# Side-chain swaps in a minibinder against a Candidatus Cloacimonadota RNA-binding protein

## The starting design

The starting design is a helical, 85-residue minibinder modelled against an RNA-binding protein from Candidatus Cloacimonadota, possibly a single domain of it.

Target: MRIDLLMNKLCLTKTRSIAKNACDKGLISVNGKAAKASLIVKANDIVEMKLYGYLHQFRLNEIPTGNVAKKDAANYYEMLKREPLE

Starting binder: QQQRQAAALAFITAIFDTIIAKTKSKRLKAKFRKMARRFLRSKNRKKVFFDFLETDDGDAFFLALLKLFSGETILRFFRAINALQ

Predicted complex (target, then binder):
Amino acid sequence: MRIDLLMNKLCLTKTRSIAKNACDKGLISVNGKAAKASLIVKANDIVEMKLYGYLHQFRLNEIPTGNVAKKDAANYYEMLKREPLE
Amino acid sequence: QQQRQAAALAFITAIFDTIIAKTKSKRLKAKFRKMARRFLRSKNRKKVFFDFLETDDGDAFFLALLKLFSGETILRFFRAINALQ
């Protein structure tokens, strides 16, 4: 699954377009490298996003195969760090 | 400390003004101006801004921010927001 679609499906960005543009601006990284919006992600990837005033770092537990209910989205990742941007 | 707050506020306001000037929709321009006025008058400016980002109009604002500015400027903008009271 593309990182930009995954971010939206897991409710980590409110729209896929926000995720795509954030990738284009170097605000999303996967495994320590800035991610293109088209990057295919897999289980156990470490994602960092500098959005909404915070640095978020999380590990993907599994990649969804279909639609994800909002209440279930957090089951797909483990938040490792969430700190105000300084 | 008041100089740091004033500098942060001046930078944030400049970003707001640029986004508003580049926004073609009269409806969105009006919504962004209203947010900017509430922000400037509030005792909790950070809360006003992040509450706005939770709205659909806030999504349009955030997308405009992402499209118009470099990653470095976007990060500086959020750092400035976080430096406010």

All structures and effects on binding described here come from computational prediction, not measurement.

Binder helix 4 lies against a target helix, with binder F62, L63, L66 and K67 covering target S17, I18, N21 and A22. Binder F62 also reaches target L51 and Y52. Helix 5 lays I74, L75, F78, R79 and N82 across target K25, L27, K50, Y52, G53 and the C-terminal L85 and E86. Helix 3 adds F50 against target Y52 and G53. Target K14 and K25 both form hydrogen bonds with the binder's backbone, and K14 also pairs with binder D59.

Each step applies one or more swaps to the incumbent, the best design so far, and is compared with it.

## Step 1: D59L/L66W

D59L/L66W is predicted to be strongly deleterious. In the incumbent, binder D59 forms a salt bridge with target K14, and L66 sits against target I18, N21 and A22. The variant cannot be placed reliably on the target, so its contacts are unknown. Tryptophan may be too large for its site on helix 4, but the two swaps cannot be separated. The starting design stays.

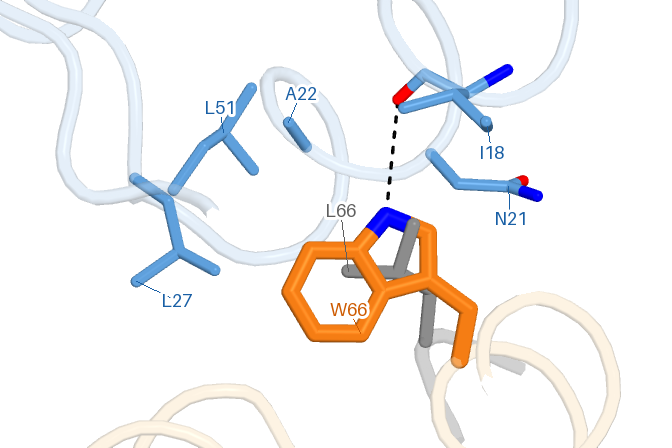
L66W near target I18, N21, A22, L27 and L51, with the old side chain gray, the new one orange and target residues blue. The close-ups each come from a single predicted structure, whose polar contacts are dashed; the text follows the consensus of the predictions, so the two can differ.

## Step 2: N82R

Predicted affinity is lower with N82R. On helix 5, the asparagine hydrogen-bonds to the backbone of target G53 and L85. Arginine keeps the G53 bond, gives up L85, bonds to target Y54 and rests against Y54 and P84. Elsewhere, binder F50 loses target Y52 and binder R79 no longer packs against target L85. The long, charged side chain may gain its contacts at its neighbors' expense, and it is dropped.

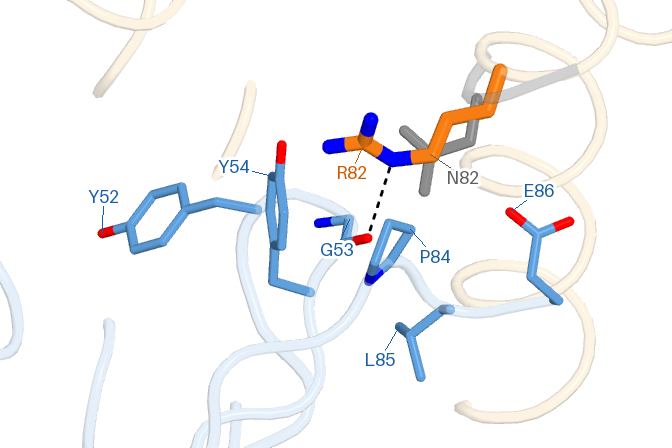
N82R among target Y52, G53, Y54, P84, L85 and E86.

## Step 3: D17N

D17N is predicted to be neutral. This helix 1 position makes no lasting contact with the target as either aspartate or asparagine, which probably explains why removing its charge matters little. The incumbent is unchanged.

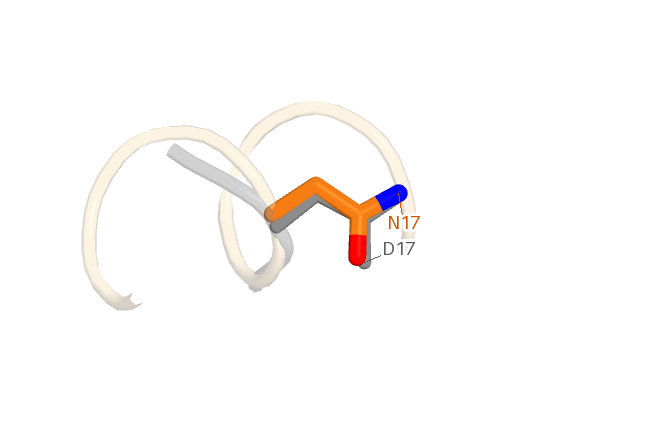
D17N, with no target residue close enough to show.

## Step 4: F78L

The F78L swap is predicted to be deleterious. The phenylalanine on helix 5 lies against target Y52 and G53, whereas leucine touches only target L85. A flat ring suits a tyrosine and the exposed backbone of a glycine, and a smaller, branched side chain apparently cannot cover the same surface. Binder F78 stays.

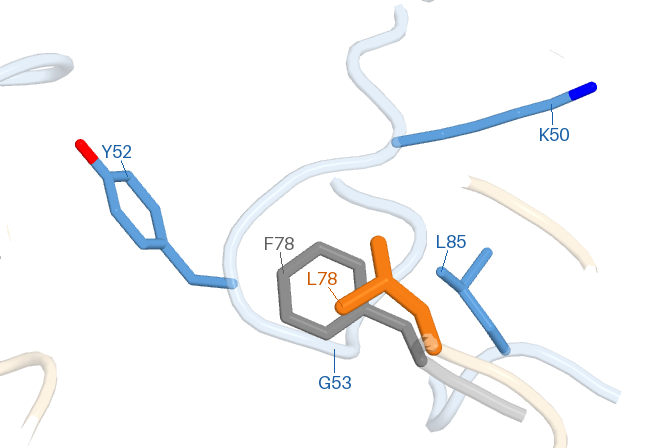
F78L beside target K50, Y52, G53 and L85.

## Step 5: E54Q

E54Q leaves predicted affinity about the same. Binder E54, on helix 3, hydrogen-bonds to target K14 through its backbone, while glutamine only grazes that lysine. Neither the charge nor this bond appears critical, and the swap is not kept.

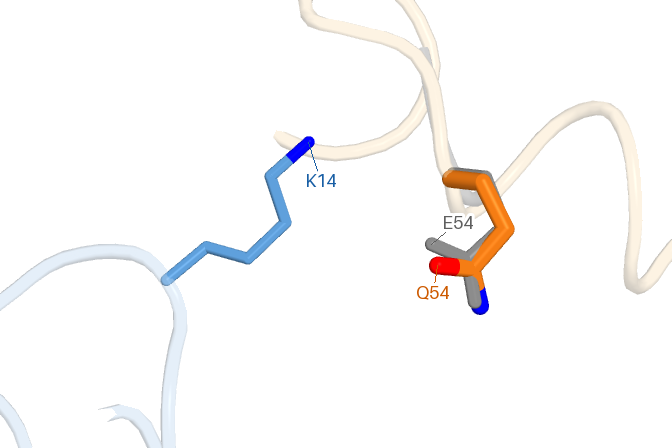
E54Q next to target K14.

## Step 6: D59S

Predicted affinity is higher with D59S. Serine, on helix 4, still rests against target K14 but cannot form the aspartate's salt bridge. That loss does not itself explain a gain. However, binder D56 pairs with K14 in the resulting design, so a small, uncharged neighbor may let the lysine settle with another acidic partner. The D59S design becomes the incumbent.

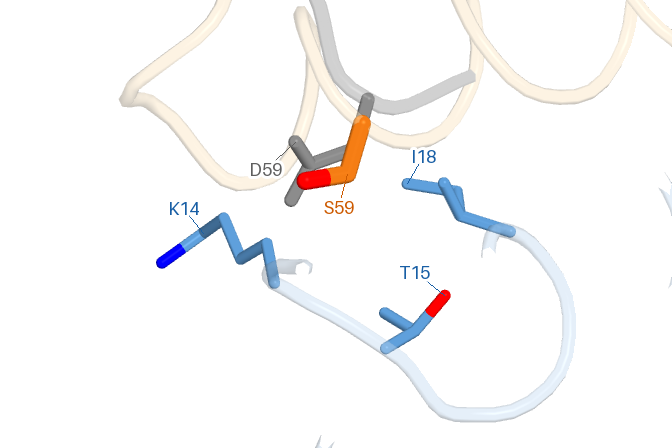
D59S near target K14, T15 and I18.

## Step 7: D56S/L63A

Together, D56S/L63A are predicted to be deleterious. Both lie on helix 4. Serine gives up the salt bridge from binder D56 to target K14, and alanine touches target I18 in place of S17 and N21. Binder F50 also loses target Y52, E54 its backbone bond to target K14, and K67 its packing against target N21. The interface seems to loosen broadly, though either swap could be responsible. Neither is kept.

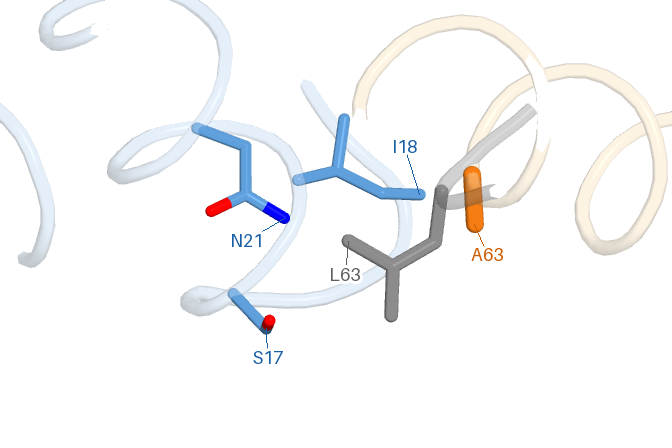
L63A facing target S17, I18 and N21.

## Step 8: L75Y

L75Y lowers predicted affinity. The leucine on helix 5 fits among target L27, K50 and L85. Tyrosine keeps K50 and L85 but leaves L27 for target E86, bonding to its backbone. Binder N82 gains packing against target G53 and loses its bond to target L85. The larger ring may displace helix 5 relative to the target's tail, a cost the new hydrogen bond does not offset. Leucine is retained.

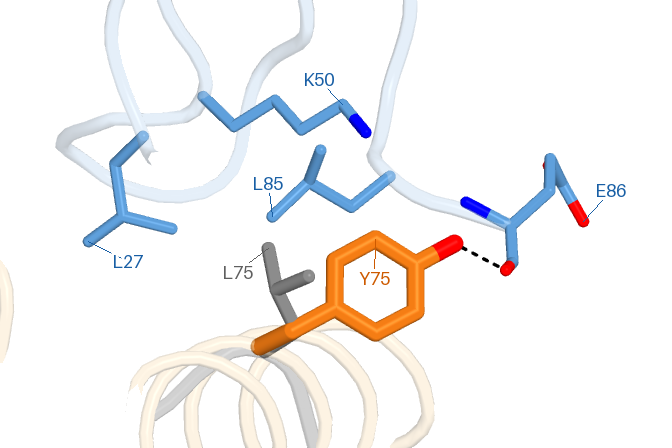
L75Y among target L27, K50, L85 and E86.

## Step 9: E54G

The predicted effect of E54G is neutral. Glycine preserves the backbone hydrogen bond to target K14, which needs no side chain. Together with E54Q, this suggests that the glutamate side chain adds little at the interface. The incumbent stands.

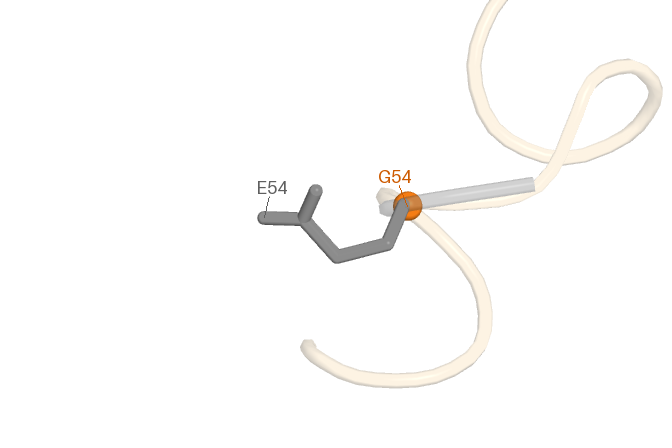
E54G, with no target residue near enough to be drawn.

## Step 10: L66F

With L66F, predicted affinity is much lower. Phenylalanine keeps the leucine's contacts with target I18, N21 and A22 and its backbone bond to K25, and adds packing against target K25, L27 and L51. However, binder L63 and K67 both lose target N21, while L63 picks up target I18 and binder N82 picks up target G53. The ring may wedge helix 4 out of position despite touching more of the target, consistent with the tryptophan in step 1. The swap is discarded.

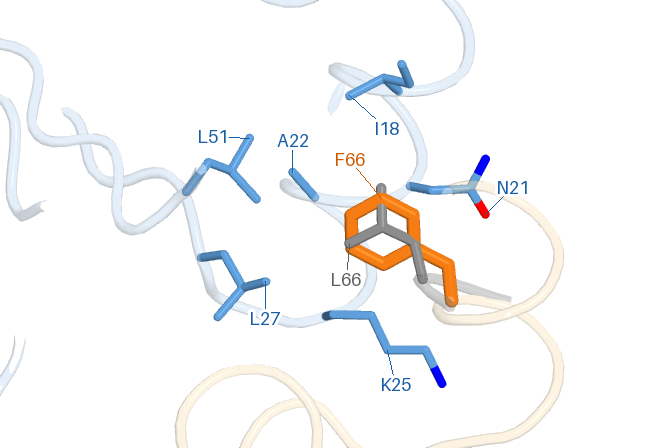
L66F surrounded by target I18, N21, A22, K25, L27 and L51.

## Step 11: L75I

L75I makes no clear difference to predicted affinity. Isoleucine reaches the same target L27, K50 and L85, as might be expected of a similarly sized aliphatic residue. Binder N82 gains a bond to the backbone of target Y52, while binder F50 and F78 lose target G53 and binder I74 loses target K25. These shifts appear minor or offsetting, and the incumbent stays.

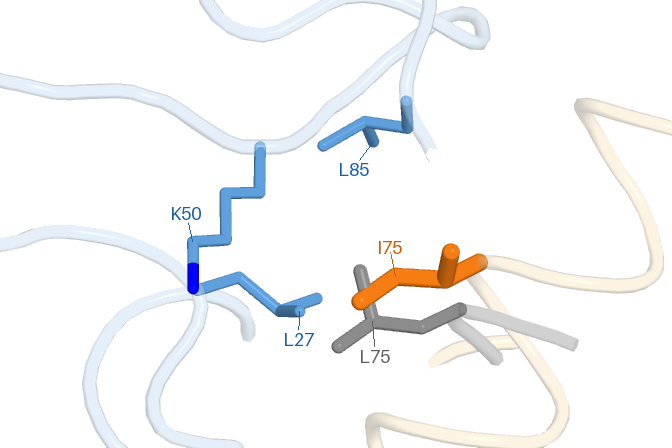
L75I between target L27, K50 and L85.

## Step 12: F62W

F62W is predicted to be deleterious. Tryptophan, on helix 4, keeps the phenylalanine's contacts with target I18, L51 and Y52 and adds a hydrogen bond to Y52. The contacts do not explain the decline, although the larger ring may be crowded. It is not carried forward.

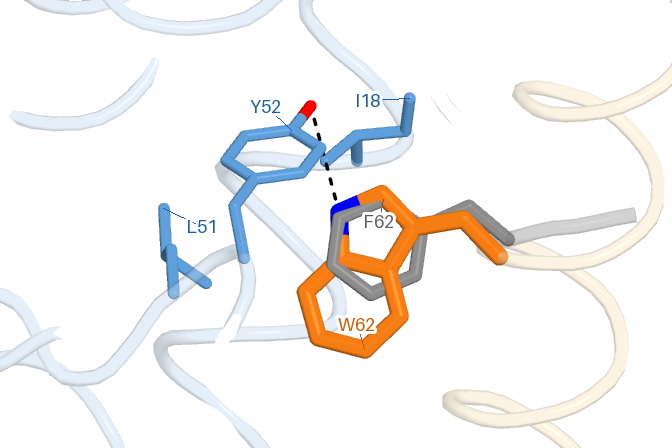
F62W against target I18, L51 and Y52.

## Step 13: N44S/N82M

The pair N44S/N82M is predicted to be neutral. Binder position 44 lies in a loop and has no consistent target contact before or after. Methionine at 82 exchanges the hydrogen bonds to target G53 and L85 for packing against G53 and Y54. Binder F50 loses target G53, and binder F62 loses target L51. The new packing may balance these losses. The pair is not adopted.

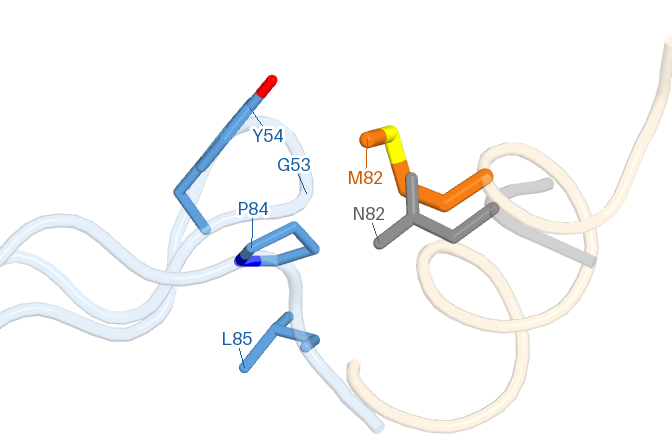
N82M near target G53, Y54, P84 and L85.

## Step 14: N82M

On its own, N82M also leaves predicted affinity essentially unchanged. Methionine again lies against target G53 and Y54, and binder F50 again loses target G53. The asparagine's hydrogen bonds thus look replaceable, which suggests that the cost of N82R comes from arginine's charge or bulk rather than the lost bond to target L85. The incumbent still carries only D59S.

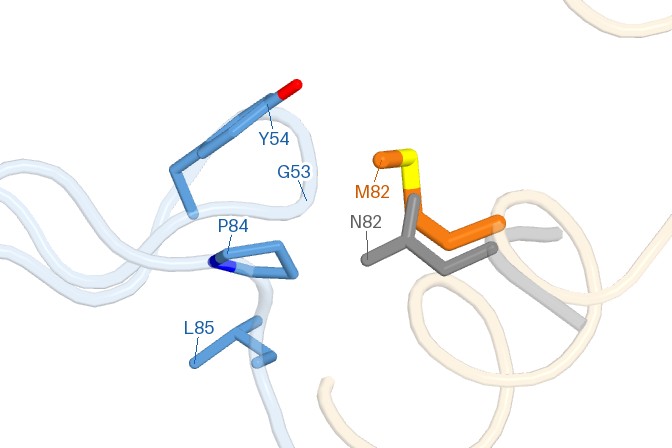
N82M as a single swap, beside target G53, Y54, P84 and L85.

## Step 15: F78R

F78R is predicted to be strongly deleterious. In the incumbent, binder F78 touches target Y52, G53 and L85. Arginine retains only Y52, and binder L75 loses target L85 as well. As with leucine, the ring's broad coverage is gone, and placing a charge in this largely nonpolar patch probably adds to the cost. Phenylalanine stays.

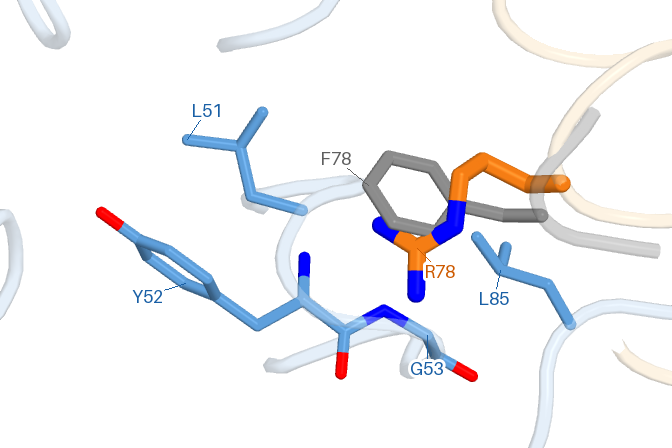
F78R among target L51, Y52, G53 and L85.

## Step 16: F50T/L66V

Predicted affinity falls with F50T/L66V. Threonine on helix 3 no longer holds target Y52 and G53. Valine keeps target N21 and the backbone bond to K25 but loses I18 and A22. Binder D56 loses its salt bridge, L63 shifts from target N21 to I18, and F78 gains target L51. Both smaller side chains may leave gaps, but their separate costs are unknown. Both are dropped.

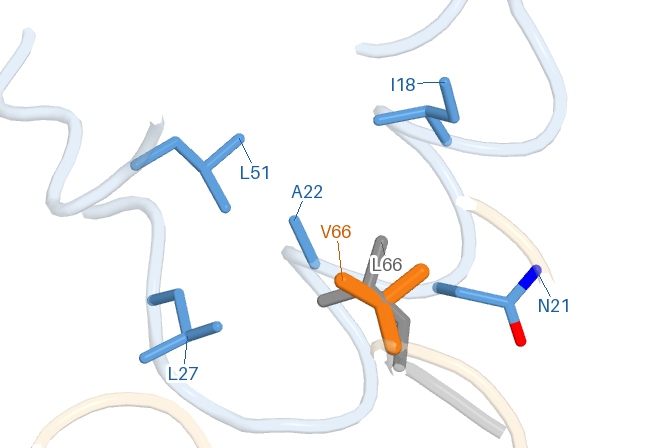
L66V near target I18, N21, A22, L27 and L51.

## Step 17: F50Y/L75V

For F50Y/L75V, the predicted effect is neutral. Tyrosine preserves the aromatic contact with target Y52 and G53. Valine keeps target K50 but falls short of L27 and L85. In this pairing, a smaller residue at binder position 75 seems tolerable, in contrast to the larger one in step 8. The incumbent remains.

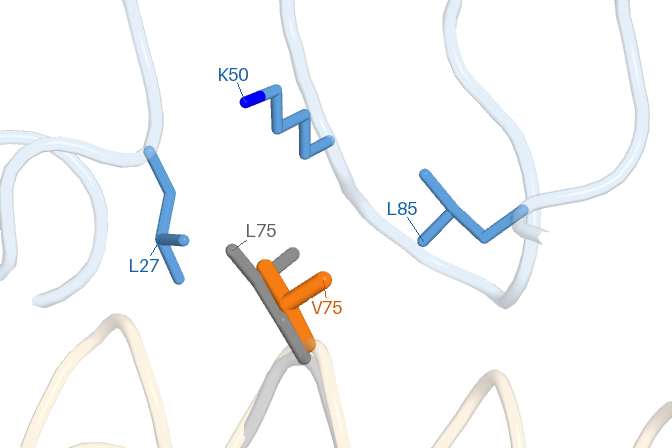
L75V with target L27, K50 and L85.

## Step 18: F62E/N82M

F62E/N82M is predicted to be beneficial. Glutamate loses the phenylalanine's contact with target L51, still lies against I18 and Y52, and hydrogen-bonds to Y52. Methionine packs against target G53 and Y54 as before. Binder F78 gains target L51, while F50 and F78 both lose target G53.

Because N82M alone is neutral, F62E is the likelier source of the gain, although it is not tested singly. Tryptophan also bonds to target Y52 yet fares worse, so a hydrogen bond is not sufficient. Glutamate may succeed by offering one with less bulk, leaving room for binder F78. Both swaps enter the incumbent.

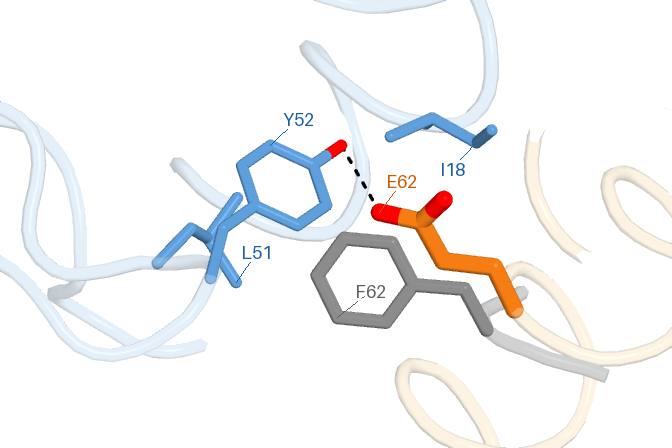
F62E beside target I18, L51 and Y52.

## The final design

The best design overall carries D59S/F62E/N82M. Its interface is modelled with confidence, and its predicted affinity is higher than that of the start.

Final binder: QQQRQAAALAFITAIFDTIIAKTKSKRLKAKFRKMARRFLRSKNRKKVFFDFLETDDGSAFELALLKLFSGETILRFFRAIMALQ

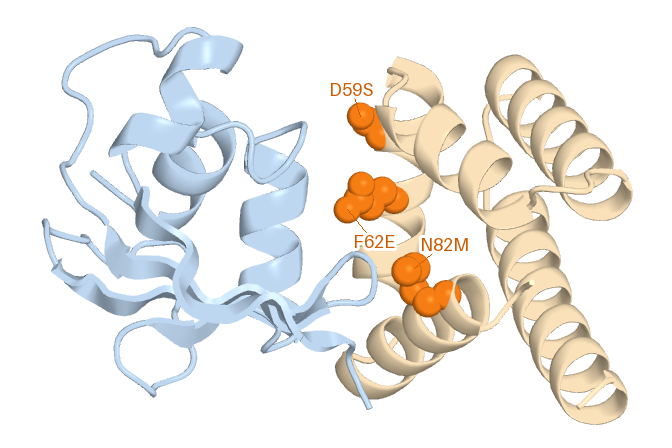
The final complex, with the target pale blue, the binder pale orange and side chains that differ from the start as orange spheres.

## What the predictions favor for this target

The predictions favor a closely fitted nonpolar center. Binder position 66 is best served by leucine against target I18, N21 and A22, and position 78 by phenylalanine against target Y52 and its neighbors. Position 75 accepts leucine or isoleucine, and possibly valine. An aromatic residue at 50 appears useful, since its contact with target Y52 is missing from several variants with lower predicted affinity.

Around this center, the predictions favor serine over aspartate at binder position 59, near target K14, and glutamate at 62, bonded to target Y52 and tested alongside M82. Binder D56 and L63 are worth keeping, though they are only tested together. Position 82 takes asparagine or methionine, and positions 17, 44 and 54 appear tolerant.

The predictions disfavor large rings at binder positions 66 and 75, tryptophan at 62, arginine at 78 or 82, and shrinking 78 to leucine. For this target, added contacts or hydrogen bonds count for little in the models when the side chain providing them disturbs the fit of its neighbors.